# Side-chain changes in a nanobody designed against a DUF2703 protein

The starting design is a 121-residue nanobody (VHH) modelled against a DUF2703 domain-containing protein from a Chloroflexota bacterium, where it sits on a surface made largely of loops.

Target sequence: MRIQLLWYPDCPSHPQAREMLARTLKELGMDATVEEICVQDWDQAREHLFPGSPTFRIDGVDIDEDGAAAMGVALTCRTYDRPGSGFGPLPAKGQLAEAIRRAANL

Starting nanobody: EVQLVESGGGLVQPGGSLRLSCAASGSISNIVQMAWYRQAPGKGRELVAGIFKSGSIFYADSVKGRFTISRDNAKNTLYLQMNSLRPEDTAVYYCAFFIYDPVTGEAPYYWGQGTLVTVSS

In silico complex, binder last:
């Protein structure tokens, strides 16, 4: 499976997103190709259909498709709706793990 | 702790204008971004406009040319001037401050309680 982590430098959550992804893959016992993509301007945001930083895509599919649609193409910080925890800059850990499991047919 | 209080919402006719304000209380440093979100009935919370510490600004396509985001850094106050309002702009509007926390190295979001904007004839 191929995972893309897209980020924008003015949003400071990227290191924590990277660590969350690495920890989740290790806990699931999964190997994945991880590509980190730095989105620096509106041209790049449009090119990647970037819905804010950080964005996780697994085989080209955003882990929170409804949230991505609500953001649109936006060179800004991402907001994840995390049930029971409110809106924040990172997805719930279970959300990322479930998306990885689904892509691996687990 | 940072507390955000929105004001300026209300009932307005289509084509009308409103100015939203968001005042932050408490001692605030290290703001990364200030933004306006809105949530219409039965819909998710969507991004409207944002302004970064650097001064870079973005707008959702649905509001470009009608809405203007601005700030007063001395007062830690965020504004949204809304012109040419349409019924589809009806929503609860929230401000959000993305503030860097040097202890965790993360910039959590602080949210206001929201202010209702109703655009109806």
């Amino acid at each position: 499976m191929r995972i893309q982590l897209l980020w924008y430098p003015d949003c400071p959550s990227h290191p924590q997103a990277r660590e969350m992804l690495a920890r989740t893959l290790k806990e699931l016992g999964m190997d994945a190709t991880v590509e980190e993509i730095c989105v620096q301007d509106w041209d790049q945001a449009r090119e990647h259909l970037f819905p804010g930083s950080p964005t996780f895509r697994i085989d080209g599919v955003d882990i929170d498709e409804d949230g991505a649609a609500a953001m649109g193409v936006a060179l800004t910080c991402r907001t994840y709706d995390r049930p029971g925890s409110g809106f924040g800059p990172l997805p719930a850990k279970g959300q990322l793990a479930e998306a990885i499991r689904r892509a691996a047919n687990l | 702790e940072v507390q955000l209080v929105e004001s300026g919402g209300g009932l307005v006719q289509p084509g009308g204008s409103l100015r939203l304000s968001c005042a932050a209380s408490g001692s605030i440093s290290n703001i990364v971004q200030m933004a306006w979100y809105r949530q219409a009935p039965g819909k998710g919370r969507e991004l409207v406009a944002g302004i970064f510490k650097s001064g870079s600004i973005f707008y959702a396509d649905s509001v470009k040319g009608r809405f203007t985001i601005s700030r007063d850094n001395a007062k830690n106050t965020l504004y949204l001037q809304m012109n040419s309002l349409r019924p589809e702009d009806t929503a609860v509007y929230y401000c959000a401050f993305f503030i860097y926390d040097p202890v965790t190295g993360e910039a959590p979001y602080y949210w206001g309680q929201g202010t209702l904007v109703t655009v109806s004839s």

All structures and effects on binding described here are computed predictions, not measurements. Numbering is sequential along each chain and follows no antibody scheme.

The binder uses both its CDRs and its framework. In CDR1, V32 rests on target P12, while Q33 hydrogen-bonds to target T76 and lies against C77. In CDR2, F52 covers target Y8, D10, C11, T76 and C77, and F58 meets target W42 and T76. In CDR3, F98 contacts target P12, C77 and P89, and Y109 lies on target T79 and P89 while hydrogen-bonding to the backbone of R78. Framework residues Y37, R45, L47 and W111 together cover target M71, T76, T79 and F87.

Each step changes the current lead, the best design so far, and is compared with it.

## Step 1: F52L

Carrying F52L, the binder is predicted to attach about as firmly as before. Leucine keeps the contact with target Y8 but gives up those with D10, C11, T76 and C77. New hydrogen bonds, from binder Q33 to the target C77 backbone and from binder S54 to target D10, may offset the lost packing. The starting design remains the lead.

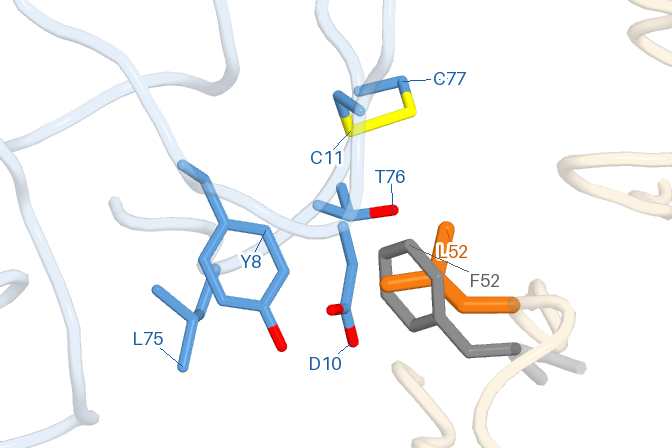
F52L beside target Y8, D10, C11, T76 and C77, with the old side chain in gray, the new one in orange and target residues in blue. Throughout, dashed lines are the polar contacts of just the one model drawn; the text goes by what most predictions agree on, which may be fewer bonds.

## Step 2: F58L and G105Y

For F58L with G105Y, the prediction is that binding goes down. In the lead, binder F58 lies against target W42 and T76, and G105 in CDR3 only grazes target Q16. The variant cannot be placed reliably on the target, so its contacts offer no explanation, and neither change can be singled out. Both are dropped.

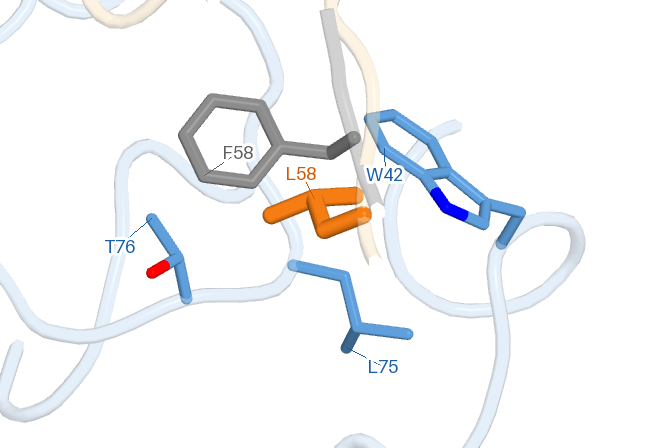
F58L with target W42, L75 and T76.

## Step 3: V32L

In the V32L variant, the binder's modelled hold on the target is weaker. Valine rests on target P12, whereas the leucine variant has no dependable bound arrangement. The longer side chain may fit poorly where a compact one meets the proline ring, though this is only an inference. Valine stays.

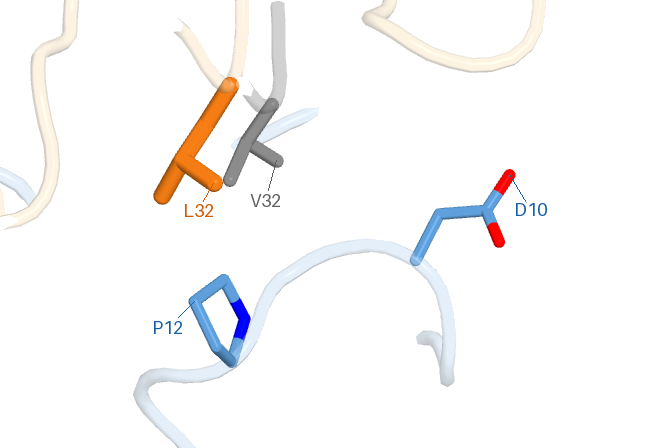
V32L near target D10 and P12.

## Step 4: F52M

F52M can be regarded as an upgrade to predicted binding. Methionine contacts target D10 and T76, losing the ring's contacts with Y8, C11 and C77, and binder Q33 gains a hydrogen bond to the target C77 backbone. That bond also appears with leucine, so it is unlikely to explain the gain alone. A flexible, unbranched side chain may follow these target loops better than a rigid or branched one. F52M is carried forward.

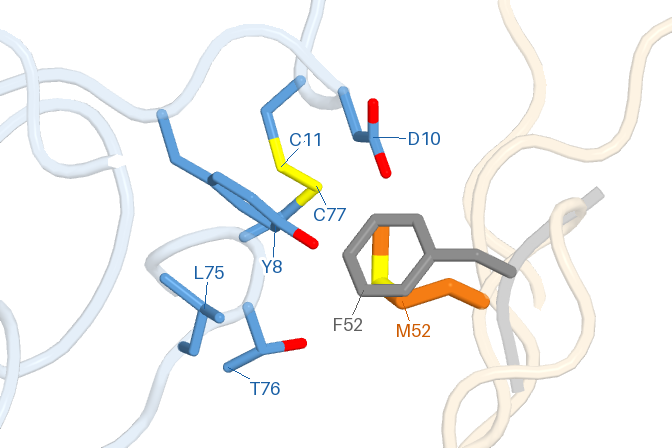
F52M among target Y8, D10, C11, T76 and C77.

## Step 5: Y109T

The computed affinity of the Y109T variant is far lower than that of the current lead. Binder Y109 spreads over target T79, F87, G88 and P89 and hydrogen-bonds to the R78 backbone. Threonine only brushes target F87, G88 and P89. It has a hydroxyl too, but is probably too short to reach the backbone or cover this surface. The change is discarded.

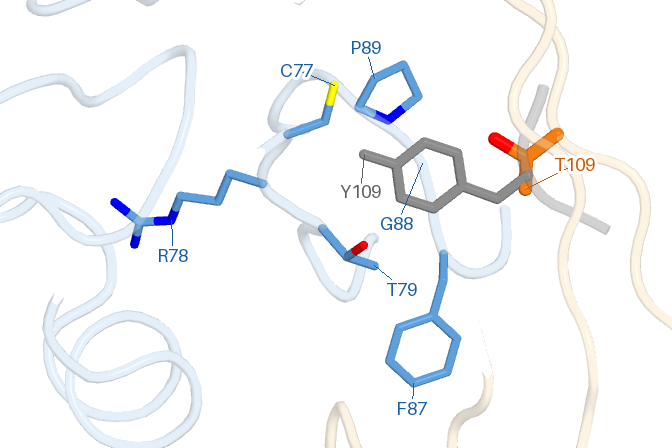
Y109T with target R78, T79, F87, G88 and P89.

## Step 6: Y109H

Variant Y109H gives approximate parity in predicted affinity. Histidine stays against target G88 and P89, although the bond to the R78 backbone and the contacts with T79 and F87 are gone. A flat, polar ring seems an adequate substitute, perhaps because glycine and proline offer a surface on which a ring can lie closely. The lead keeps tyrosine.

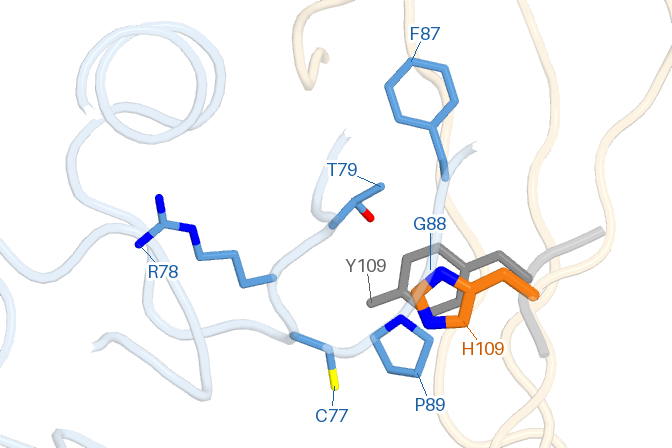
Y109H with target R78, T79, F87, G88 and P89.

## Step 7: M52P and Y109F

With M52P and Y109F, the binder is expected to attach far less firmly. In the lead, M52 touches target D10 and T76, and Y109 bonds to the target R78 backbone; the variant yields no trustworthy complex for comparison. Proline restricts the backbone and could distort CDR2, while phenylalanine lacks the hydrogen-bonding hydroxyl. This step cannot separate those effects, and neither change is kept.

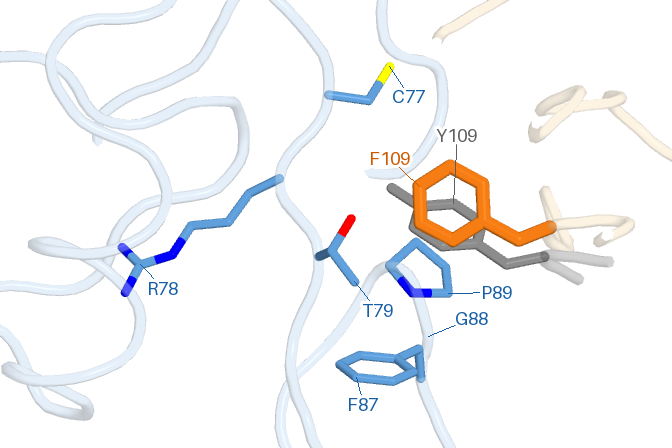
Y109F, one of the paired changes, with target R78, T79, G88 and P89.

## Step 8: Y109D

The prediction for Y109D is that binding falls sharply. No reliable placement emerges, so the new contacts are unknown. Aspartate replaces the ring covering target T79, F87, G88 and P89 with a short, charged group, which is probably costly to bury there. The lead is unchanged.

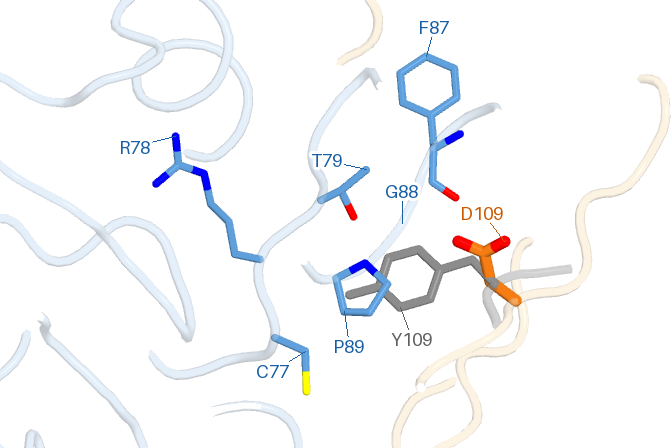
Y109D laid onto the earlier design's pose, with target R78, T79, F87, G88 and P89.

## Step 9: Y109F

With Y109F alone, the binder's predicted hold is weaker. Phenylalanine retains target G88 and P89 but loses T79, F87 and the bond to the R78 backbone. Histidine keeps the same contacts without the penalty, so contacts alone do not explain the difference; the site may prefer a ring bearing a polar group. The loss is smaller than in step 7, suggesting that proline adds harm there. Tyrosine is retained.

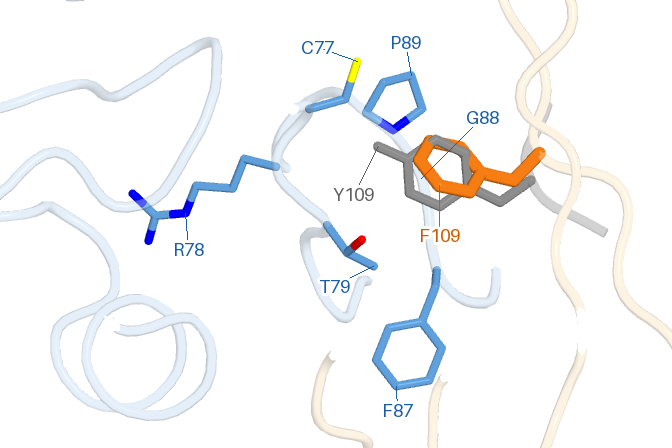
Y109F with target R78, T79, F87, G88 and P89.

## Step 10: F98L

F98L amounts to a large upgrade in predicted binding. In the current lead, binder F98 contacts target C77, and leucine does the same. The differences lie elsewhere: binder A107 now meets target P12, binder Y109 gains a hydrogen bond to the target C77 backbone, and binder Y37 loses its bond to target T79. A smaller hydrophobic residue plausibly lets CDR3 settle closer to the target. F98L joins F52M in the lead.

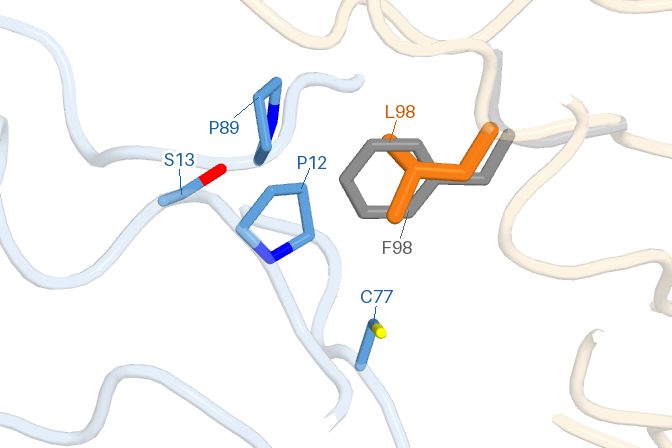
F98L with target P12, S13, C77 and P89.

## Step 11: E106L and Y109H

Compared with the current lead, the variant with E106L and Y109H has lower computed affinity. Binder E106 scarcely reaches target Q16, whereas leucine contacts target S13, Q16, P89 and L90. Histidine bonds to target T79 in place of tyrosine's bonds to the C77 and R78 backbone.

Elsewhere, binder Y37 and S54 gain hydrogen bonds, but those from binder Q33 to target C77 and from binder G105 to target Q16 disappear. The added contacts apparently do not repay the losses, though neither change is isolated in this lead. Both are dropped.

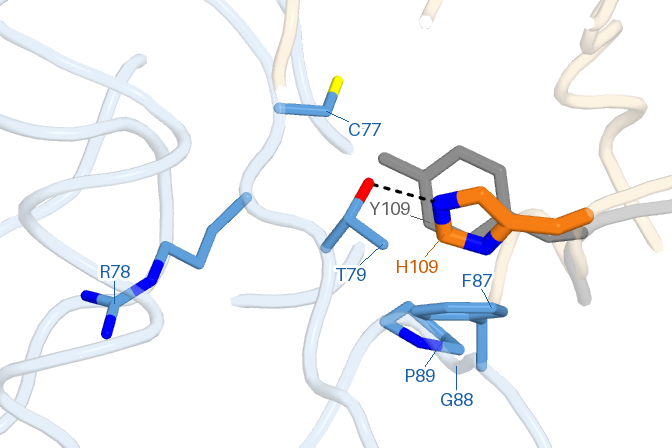
Y109H with target C77, R78, T79, G88 and P89.

## Step 12: L98D

Variant L98D shows a large loss of predicted affinity. Leucine sits against target C77, which aspartate hardly touches. Binder Y37 regains its bond to target T79 but leaves M71, and binder Y109 no longer leans on target R78. A likely cause is that the carboxylate sheds water in a mostly nonpolar site without finding a partner. Leucine stays.

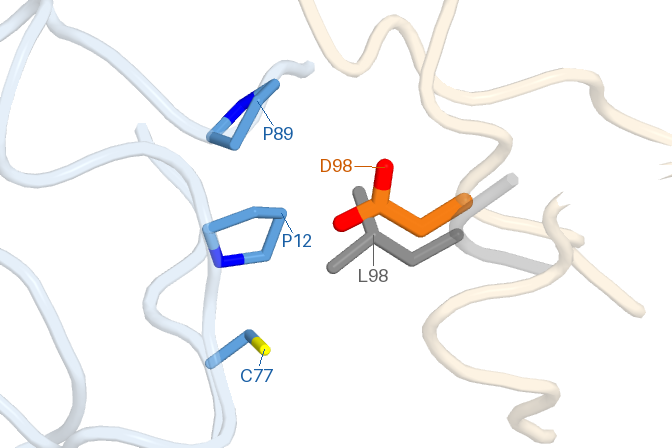
L98D with target P12, C77 and P89.

## Step 13: L98W

Carrying L98W, the binder is predicted to attach much less firmly. Tryptophan reaches beyond target C77 to C11, P12, S13 and P89. Meanwhile the binder's framework loses the Y37 contact with target M71, the E46 contact with target A70, and the backbone hydrogen bond between L47 and target A70. The bulky ring may shift the whole nanobody, so that wider local contact costs fit elsewhere. The change is not kept.

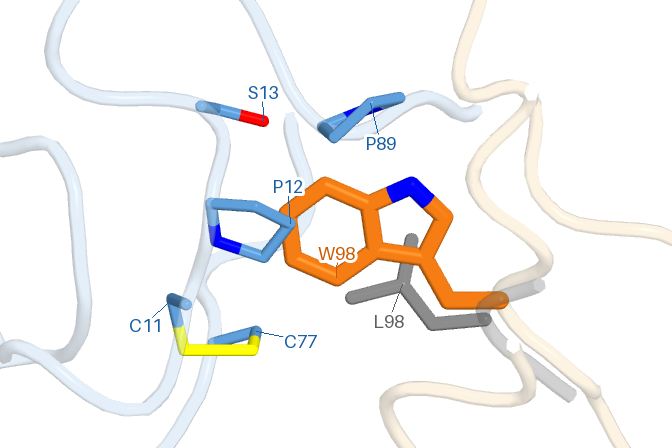
L98W with target C11, P12, S13, C77 and P89.

## Step 14: F58S and Y109F

For F58S with Y109F, predicted binding is roughly flat. Binder F58 contacts target W42 and A74; serine keeps W42 and adds a hydrogen bond to the target L75 backbone. Binder F109 covers target T79, G88 and P89 but lacks the bonds to the C77 and R78 backbone. Since Y109F alone is unfavorable in an earlier lead, serine may be offsetting a loss. Neither change is adopted at this step.

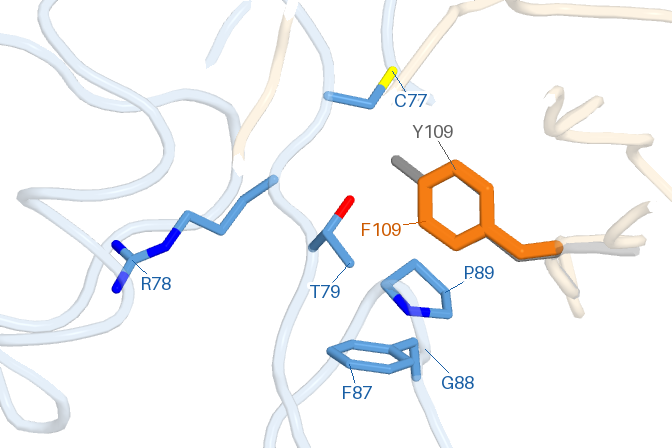
Y109F with target C77, R78, T79, G88 and P89.

## Step 15: S54H

In the S54H variant, the modelled hold is essentially unchanged. Serine and histidine both only skim target D10, and no other contacts shift. The position probably has enough room at the edge of the interface for a ring to sit without contributing. Serine remains.

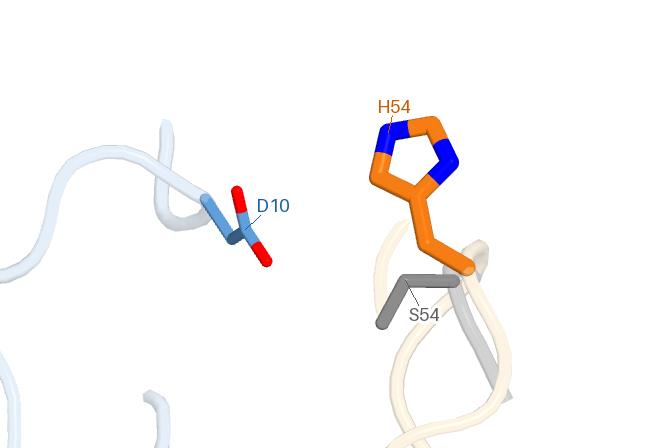
S54H near target D10.

## Step 16: S56G and F58S

Together, S56G and F58S count as an upgrade to predicted binding. Binder position 56 makes no lasting target contact before or after. S58 again keeps target W42 and trades the A74 contact for a hydrogen bond to the L75 backbone. Nearby, binder M52 extends onto target Y8 and C11, and binder S54 bonds to target D10.

A smaller residue at 58 and a more flexible backbone at 56 may let CDR2 fit more closely. Neither is tested alone, so the gain belongs to the pair, and both are carried forward.

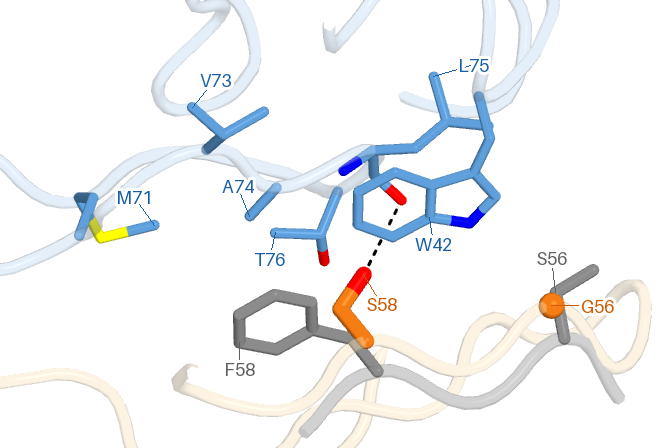
F58S and S56G with target W42, A74, L75 and T76.

## Step 17: Q33S

The computed affinity of the Q33S variant is about the same as the current lead's. Glutamine hydrogen-bonds to target T76 and the C77 backbone, while serine makes only glancing contact with C77. Binder L98 gains contact with target P89, which may compensate, but the contacts do not fully explain why losing these bonds costs so little. Glutamine is kept.

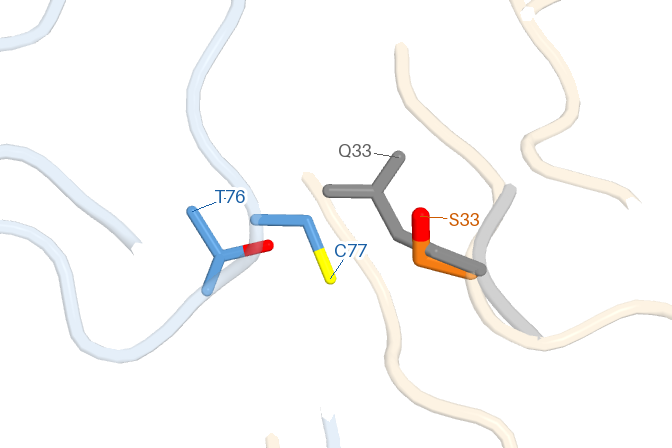
Q33S with target T76 and C77.

## The design with F52M, S56G, F58S and F98L

The best design overall is the lead from step 16. Its predicted binding is far better than that of the starting design, and its interface is modelled with confidence.

Final nanobody: EVQLVESGGGLVQPGGSLRLSCAASGSISNIVQMAWYRQAPGKGRELVAGIMKSGGISYADSVKGRFTISRDNAKNTLYLQMNSLRPEDTAVYYCAFLIYDPVTGEAPYYWGQGTLVTVSS

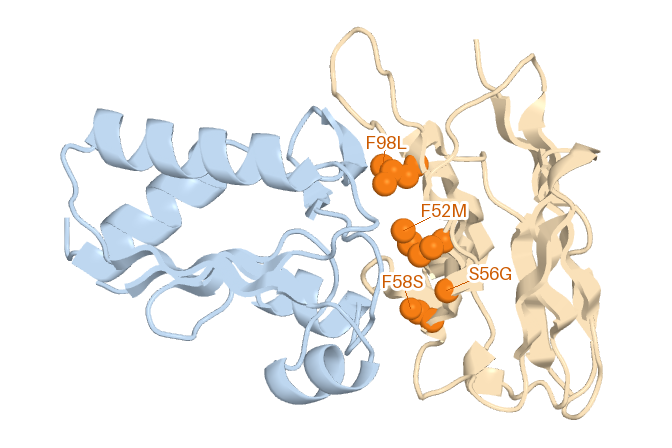
The whole final complex, with the target in pale blue, the binder in pale orange and the side chains that differ from the start as orange spheres.

## What this target wants from a binder

The predictions favor a binder that fits closely around the target loop from L75 to T79 and hydrogen-bonds to its backbone. In CDR3, they favor a medium-sized hydrophobic residue at 98, with leucine against target C77, and a ring bearing a polar group at 109, over target G88 and P89. Tyrosine there also bonds to the target C77 and R78 backbone; histidine matches its predicted binding as a single change in an earlier lead.

In CDR2, the preference is for flexible methionine at 52, against target Y8, D10, C11, T76 and C77, and for serine at 58 paired with glycine at 56. In CDR1, valine is favored over leucine at 32. Binder positions 33 and 54 each tolerate the one substitution tried. Framework residues Y37, R45, E46, L47 and W111 complete the interface over target A70, M71, T79 and F87, although none is varied.

The predictions argue against aspartate at binder position 98 or 109, an aromatic ring at 98, a short side chain or a wholly nonpolar ring at 109, and probably proline at 52. They favor side chains that appear to let their neighbors settle onto the target, even where a larger residue would touch more of it.